Mutating a nanobody against PHIKZ186

The nanobody covers a surface of PHIKZ186 made mostly of beta strands, with loops and helical residues beside them. Every structure here is computed, and each mutation's effect is inferred from a prediction of the interface rather than measured.

Target sequence: MSIETTKKFIETHNLNEKVSMSDAGVFEIPDGLFEEVVLQPAGVTAEQYAQVHEGAGQLAAAVSYVFAEKAAPYMKENESIAELGYSYNAGGATVSGIIDRSGALVTVVDTKYKSSAMTDVVESVASFFEDVNS

Starting nanobody: EVQLVESGGGLVQPGGSLRLSCAASGRTSDILLMGWFRQAPGQEREFVALISWSGRFTDYSDSAKGRFTISRDNAKNTVYLQMNSLKPEDTGVYFCAAATRKEKYLSYWGQGTQVTVSS

Backbone model:
């Protein structure tokens, strides 16, 4: 799974416009994003979806990518902030992520939503942070 | 390397409280995140709570919200899980986990501590 697949997912679902970093450093993820982007297009309930993981993993990777991309300029402007985090609910499961000033991203995703796309995101987002501590 | 040691598990009646501790040692300055997970017999391991190294960010599972509190003491390199209003459904082995800047995943796990809630 390439980072290009994650970028295409972000573009297809217009995620750059749906999620945002507030002035207070809260990464705002709308309620029902998982349902809108994953469940409704697949025509399934969250219970049925637990048996098919790909879309949830793609959303988690995409949210994490956008989060990291928006977190870097926020941390550059807010030098006292050591890390930022986000979380959202995916059908009763929690998806969370934390990133520090070096761009080291760690995510906690329910094991039923594993995706290689997340690994690619974790390995790639540090580049957003090259100028954060300069 | 990071080593994690849990303590504080035990048998408690419904409605009771327990405080779990997780002491970290080794390269603790690399830690970004610590968390608690639990596993009941016949179930998959599930998320309970997490806390960032600075303490600025915490998150809880739906089942933990309002009853459990995660906290840290970085001088002791220790994370705590205060569990109140315990229910039989909270029974399981509780694991501490950590992720570091280098490993970027929950790569470090303790051996677990048993929590049993029953009358």

Numbering runs sequentially along each chain, without an antibody scheme. Mutations are always in the binder.

1. Q: In CDR2, binder Asp59 hydrogen-bonds to target Ser87 and Ser96. How is the p.Asp59Leu mutant predicted to bind compared with the starting design?

A: Far more weakly. Leucine rests against target Ser87 and Thr94 but cannot form those bonds. Binder Phe47 also loses target Val108, and binder Asp62 its bond to target Asn89. This polar patch probably needs a hydrogen-bonding partner.

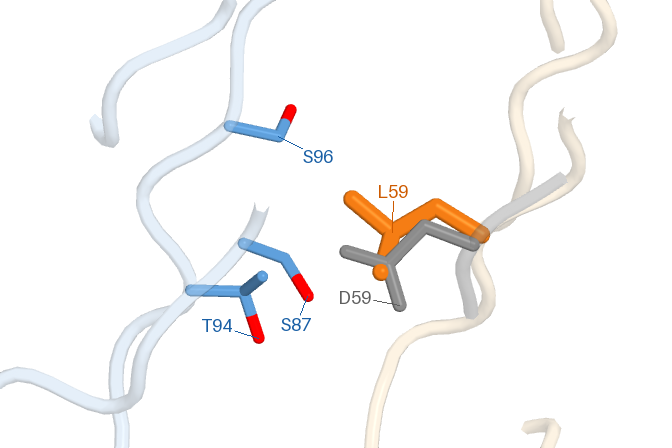
The p.Asp59Leu site, with the old side chain gray, the new one orange, and target Ser87, Thr94 and Ser96 blue. In every panel, a dashed line is a polar contact in that particular model; some don't hold up in repeat predictions, and the text doesn't count them.

2. Q: Binder Arg56, in CDR2, only grazes target Ala24, Ile81, Glu83 and Leu84. Does p.Arg56Trp give better predicted affinity than the running best has?

A: No, poorer predicted affinity. Tryptophan lies against target Ile81, perhaps too little contact to justify so bulky a ring in this setting.

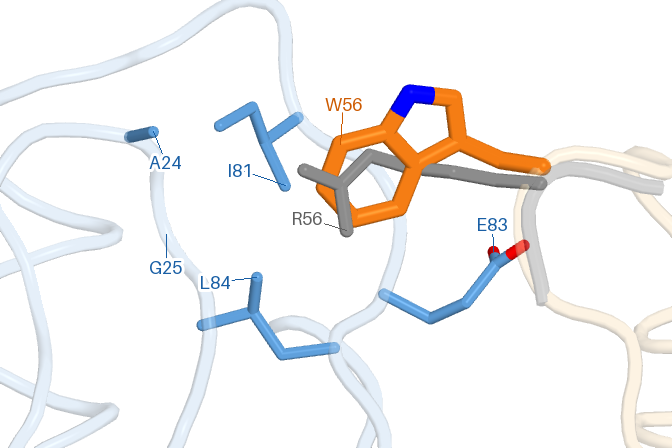
The p.Arg56Trp site beside target Ala24, Ile81, Glu83 and Leu84.

3. Q: Binder Phe57, in CDR2, sits against target Gly85, Tyr86 and Ile98. Quick check on p.Phe57Asn: predicted gain, loss, or wash?

A: A large predicted loss, with no reliable placement of the binder. Glycine leaves room on a strand's face that an aromatic ring can fill and a small, polar asparagine probably cannot.

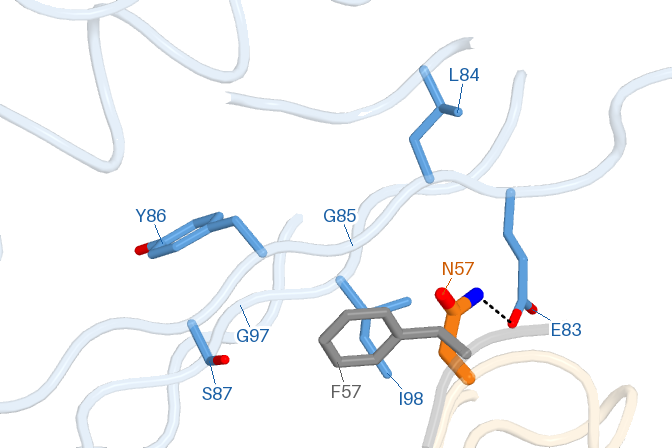
The p.Phe57Asn site with target Gly85, Tyr86 and Ile98.

4. Q: Binder Ser52, in CDR2, hydrogen-bonds to target Glu83 and fits against Glu83 and Ile98. In brief, what is the expected effect of p.Ser52Met?

A: It is expected to diminish binding greatly, and the complex becomes uncertain. Methionine lacks the hydroxyl and may be too long for the space. The starting design remains the running best.

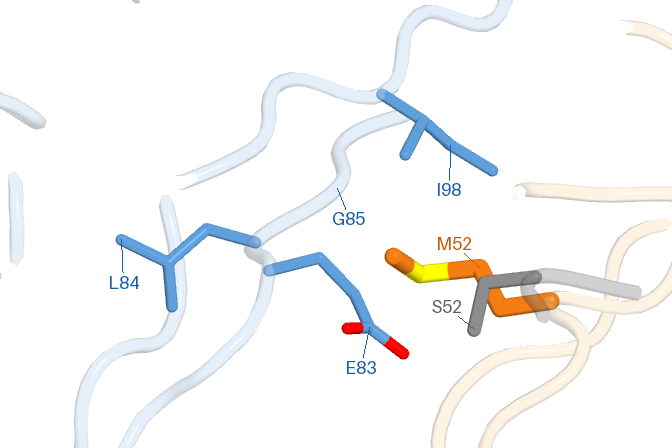
The p.Ser52Met site with target Glu83, Gly85 and Ile98.

5. Q: In CDR2, binder Ser54 hydrogen-bonds to target Glu83, binder Arg56 skims the area around it, and binder Asp59 bonds to target Ser87 and Ser96. Do p.Ser54Phe, p.Arg56Trp and p.Asp59Thr together hurt or help predicted binding?

A: They help, and this mutant becomes the running best. Binder Phe54 and Trp56 both contact target Glu83 and make backbone hydrogen bonds with it, while the tryptophan also covers target Ser80, Ile81 and Ala82. Threonine keeps the bond to target Ser87, and binder Leu50 reaches target Ile98. Tryptophan alone is unfavorable, so its fit may depend on its neighbors, but no single mutation can take the credit.

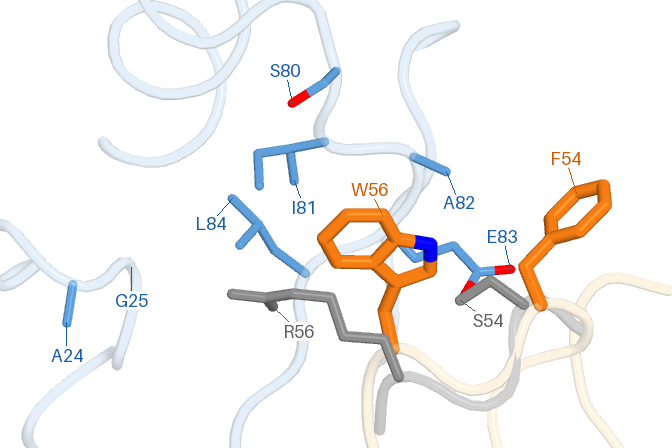
The p.Arg56Trp and p.Ser54Phe sites along target Ser80 to Leu84.

6. Q: Binder Leu32 (CDR1) touches target Asp100, Ala104 and Val106; binder Leu50 (CDR2) touches target Ile98 and Val108; binder Arg101 (CDR3) forms a salt bridge with target Asp100. How is a mutant with p.Leu32Trp, p.Leu50Ile and p.Arg101Ile predicted to bind?

A: Far more weakly than the running best, without a dependable modelled arrangement. Losing the salt bridge is a plausible cause, though added bulk or altered branching could contribute.

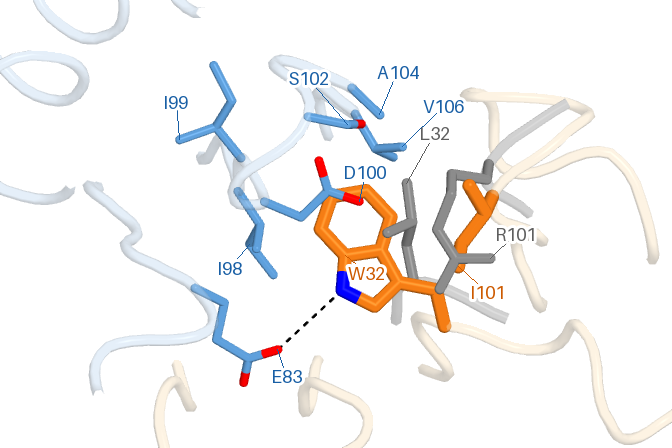
The p.Leu32Trp and p.Arg101Ile sites near target Asp100, Ala104 and Val106.

7. Q: Binder Ser52 and Phe54 both touch and hydrogen-bond to target Glu83, and the serine also meets target Ile98. Do p.Ser52Asp and p.Phe54Met improve predicted affinity?

A: No, predicted affinity is much poorer, and the binder's position is unresolved. Aspartate may repel the target glutamate, but its effect cannot be separated from the loss of the ring.

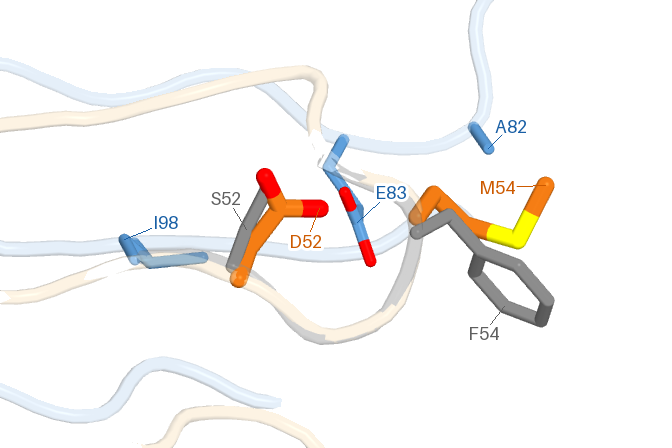
The p.Phe54Met and p.Ser52Asp mutant laid onto the earlier design's pose, with target Ala82, Glu83 and Ile98.

8. Q: Binder Arg101 pairs with target Asp100. Is p.Arg101Asn a predicted gain, loss, or wash?

A: A large predicted loss. Asparagine merely brushes target Ala104. Shorter and uncharged, it cannot replace the salt bridge, which appears to be an anchor.

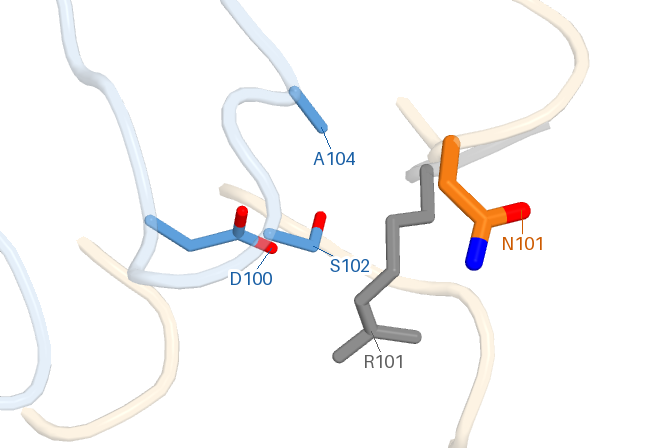
The p.Arg101Asn site with target Asp100, Ser102 and Ala104.

9. Q: Binder Trp56 covers target Ser80 through Glu83, while binder Lys104, in CDR3, contacts target Ala104 and Val122. What effect is expected from p.Trp56Arg with p.Lys104Asn?

A: They are expected to diminish binding. Arginine holds only target Glu83, and asparagine only target Val122. Reduced packing at either site may outweigh the new contacts of binder Phe54, Gly55 and Tyr105 with target Ala82, Glu83 and Lys114, respectively.

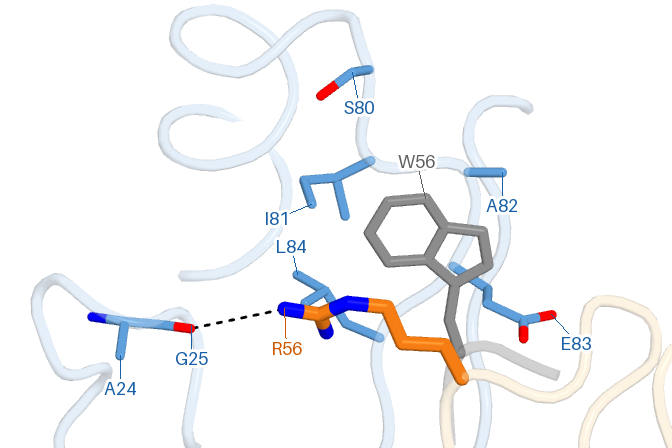
The p.Trp56Arg site along target Ser80 to Leu84.

10. Q: Say whether p.Arg101Trp, replacing the binder's salt-bridge partner for target Asp100, hurts or helps predicted binding.

A: It hurts badly, and no trustworthy complex emerges. With both a small polar residue and a large aromatic one disfavored, arginine's charge and reach are probably what matter.

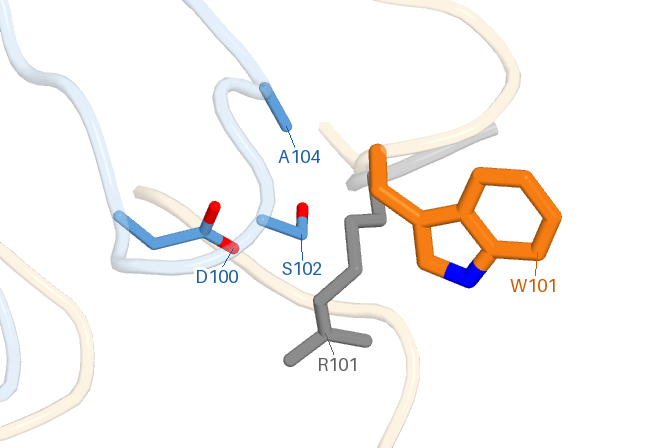
The p.Arg101Trp site with target Asp100, Ser102 and Ala104.

11. Q: Binder Trp56 lies along target Ser80 through Glu83, and binder Arg101 pairs with target Asp100. How does modelled binding with p.Trp56Arg and p.Arg101Trp compare with the running best?

A: Modelled binding is far weaker, and contacts cannot be assigned reliably. The missing salt bridge could suffice to explain this, leaving the contribution of p.Trp56Arg unknown.

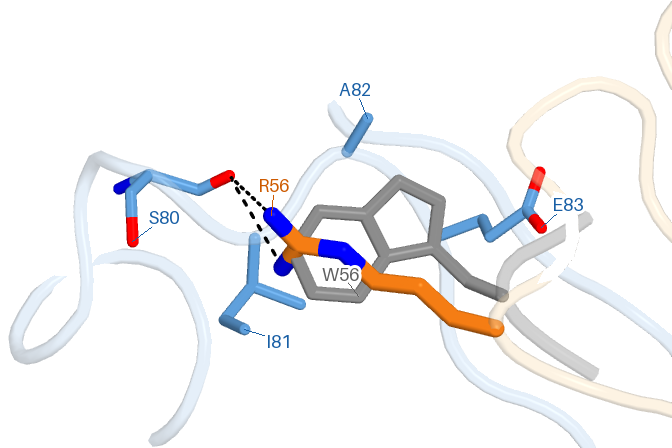
The p.Trp56Arg site with target Ser80, Ile81, Ala82 and Glu83.

12. Q: Binder Trp56 contacts target Ser80 through Glu83, binder Arg101 target Asp100, and binder Lys104 target Ala104 and Val122. Do p.Trp56Arg, p.Arg101Trp and p.Lys104Pro give better predicted affinity?

A: No, much poorer predicted affinity, with no convincing bound arrangement. Proline restricts the backbone and lacks an amide hydrogen, but the lost salt bridge probably masks any effect of its own.

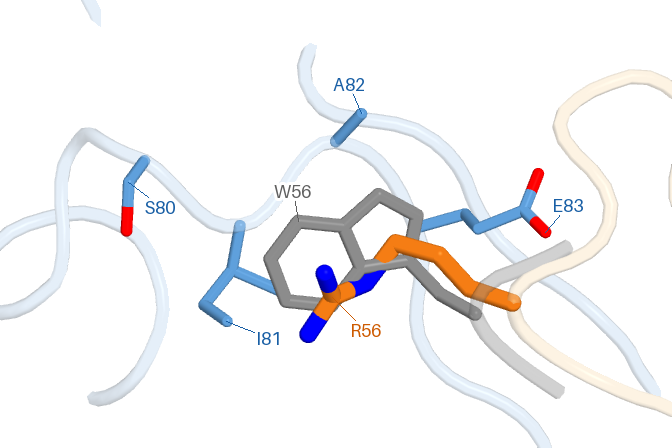
The p.Trp56Arg site beside target Ser80 to Glu83.

13. Q: Binder Lys102 and Glu103, in CDR3, have no consistent target partners. Are p.Lys102Ser and p.Glu103Asp together a predicted gain, loss, or wash?

A: A predicted gain, and both join the running best. Serine still has no stable partner, and aspartate only grazes target Leu105 and Val106, so their contacts do not explain it. The loop may settle differently: binder Lys104 gains target Thr119, while binder Tyr105 meets target Lys114 and hydrogen-bonds to the backbone of target Ser115. Binder Leu32 loses target Ala104.

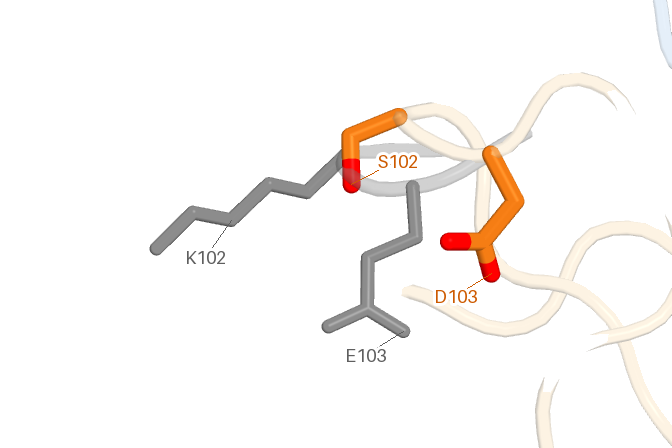
The p.Glu103Asp and p.Lys102Ser sites, with no target residue close enough to draw.

14. Q: Binder Lys104 now touches target Thr119 and Val122 and shares a backbone-to-backbone hydrogen bond with target Thr107. What is the expected effect of p.Lys104Val?

A: It is expected to enhance binding and is carried forward. Valine keeps those interactions and adds target Met118. Binder Tyr105 gains target Thr107, although binder Asp62 loses its bond to target Asn89. A compact, nonpolar, strand-favoring residue plausibly suits both this largely hydrophobic helical patch and the backbone pairing.

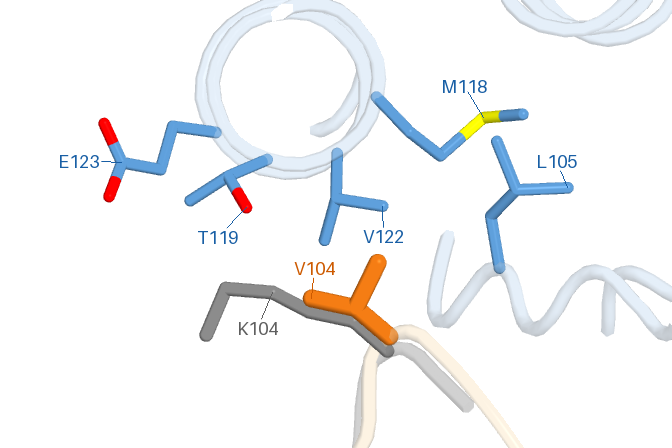
The p.Lys104Val site with target Met118, Thr119 and Val122.

15. Q: Binder Leu32 contacts target Ile98, Asp100 and Val106; binder Phe54 engages target Ala82 and Glu83; binder Asp103 skims target Leu105 and Val106. Do p.Leu32Met, p.Phe54Pro and p.Asp103Ser hurt or help predicted binding?

A: They hurt greatly, so the running best stands. Methionine adds target Ile99 and Ala104, and serine's contacts match aspartate's. Proline still touches target Glu83 but loses the backbone bond and target Ala82. Binder Leu50, Ser52 and Trp53 also lose interactions, suggesting that proline distorts CDR2, though no mutant isolates it.

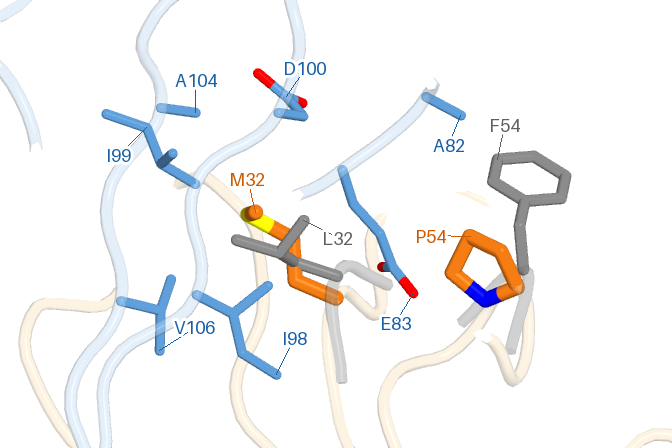
The p.Leu32Met and p.Phe54Pro sites with target Ala82, Glu83, Ile98, Asp100 and Val106.

The overall best is mutant 14, predicted to bind far better than the start. It carries p.Ser54Phe, p.Arg56Trp, p.Asp59Thr, p.Lys102Ser, p.Glu103Asp and p.Lys104Val.

Final nanobody: EVQLVESGGGLVQPGGSLRLSCAASGRTSDILLMGWFRQAPGQEREFVALISWFGWFTTYSDSAKGRFTISRDNAKNTVYLQMNSLKPEDTGVYFCAAATRSDVYLSYWGQGTQVTVSS

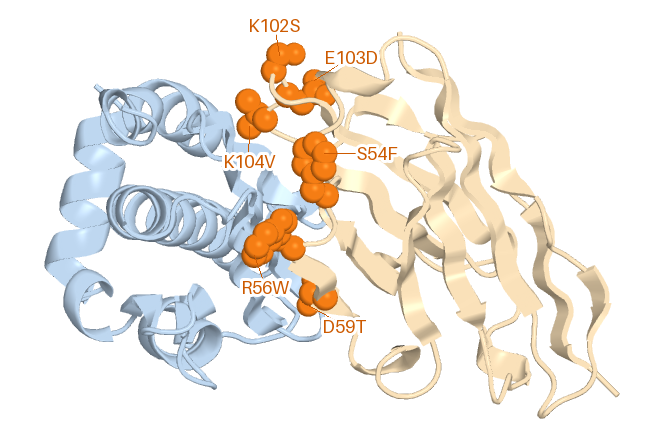
The whole final complex, with the target pale blue, the binder pale orange, and side chains that differ from the start as orange spheres.

For this target, the predictions favor a CDR2 that combines hydrogen bonds with aromatic packing. On the binder, that means small Ser52 beside target Glu83, Phe57 over target Gly85 and Ile98, and a hydrogen-bonding residue at 59 for target Ser87. Binder Phe54 and Trp56 are favored as a set with Thr59.

In CDR3, they favor positively charged Arg101 opposite target Asp100 and compact, nonpolar Val104 against target Met118, Thr119 and Val122, with binder Ser102 and Asp103 perhaps helping indirectly as a pair. Binder Leu32, Leu33, Phe37, Leu50 and Leu106 cover the hydrophobic patch formed by target Ile98, Val106 and Val108.

The predictions argue against removing the charge at binder position 101, the ring at 57 or the hydrogen bonding at 59, and against a long side chain at 52. Aspartate at 52 and proline at 54 also look risky, though each appears only alongside other mutations.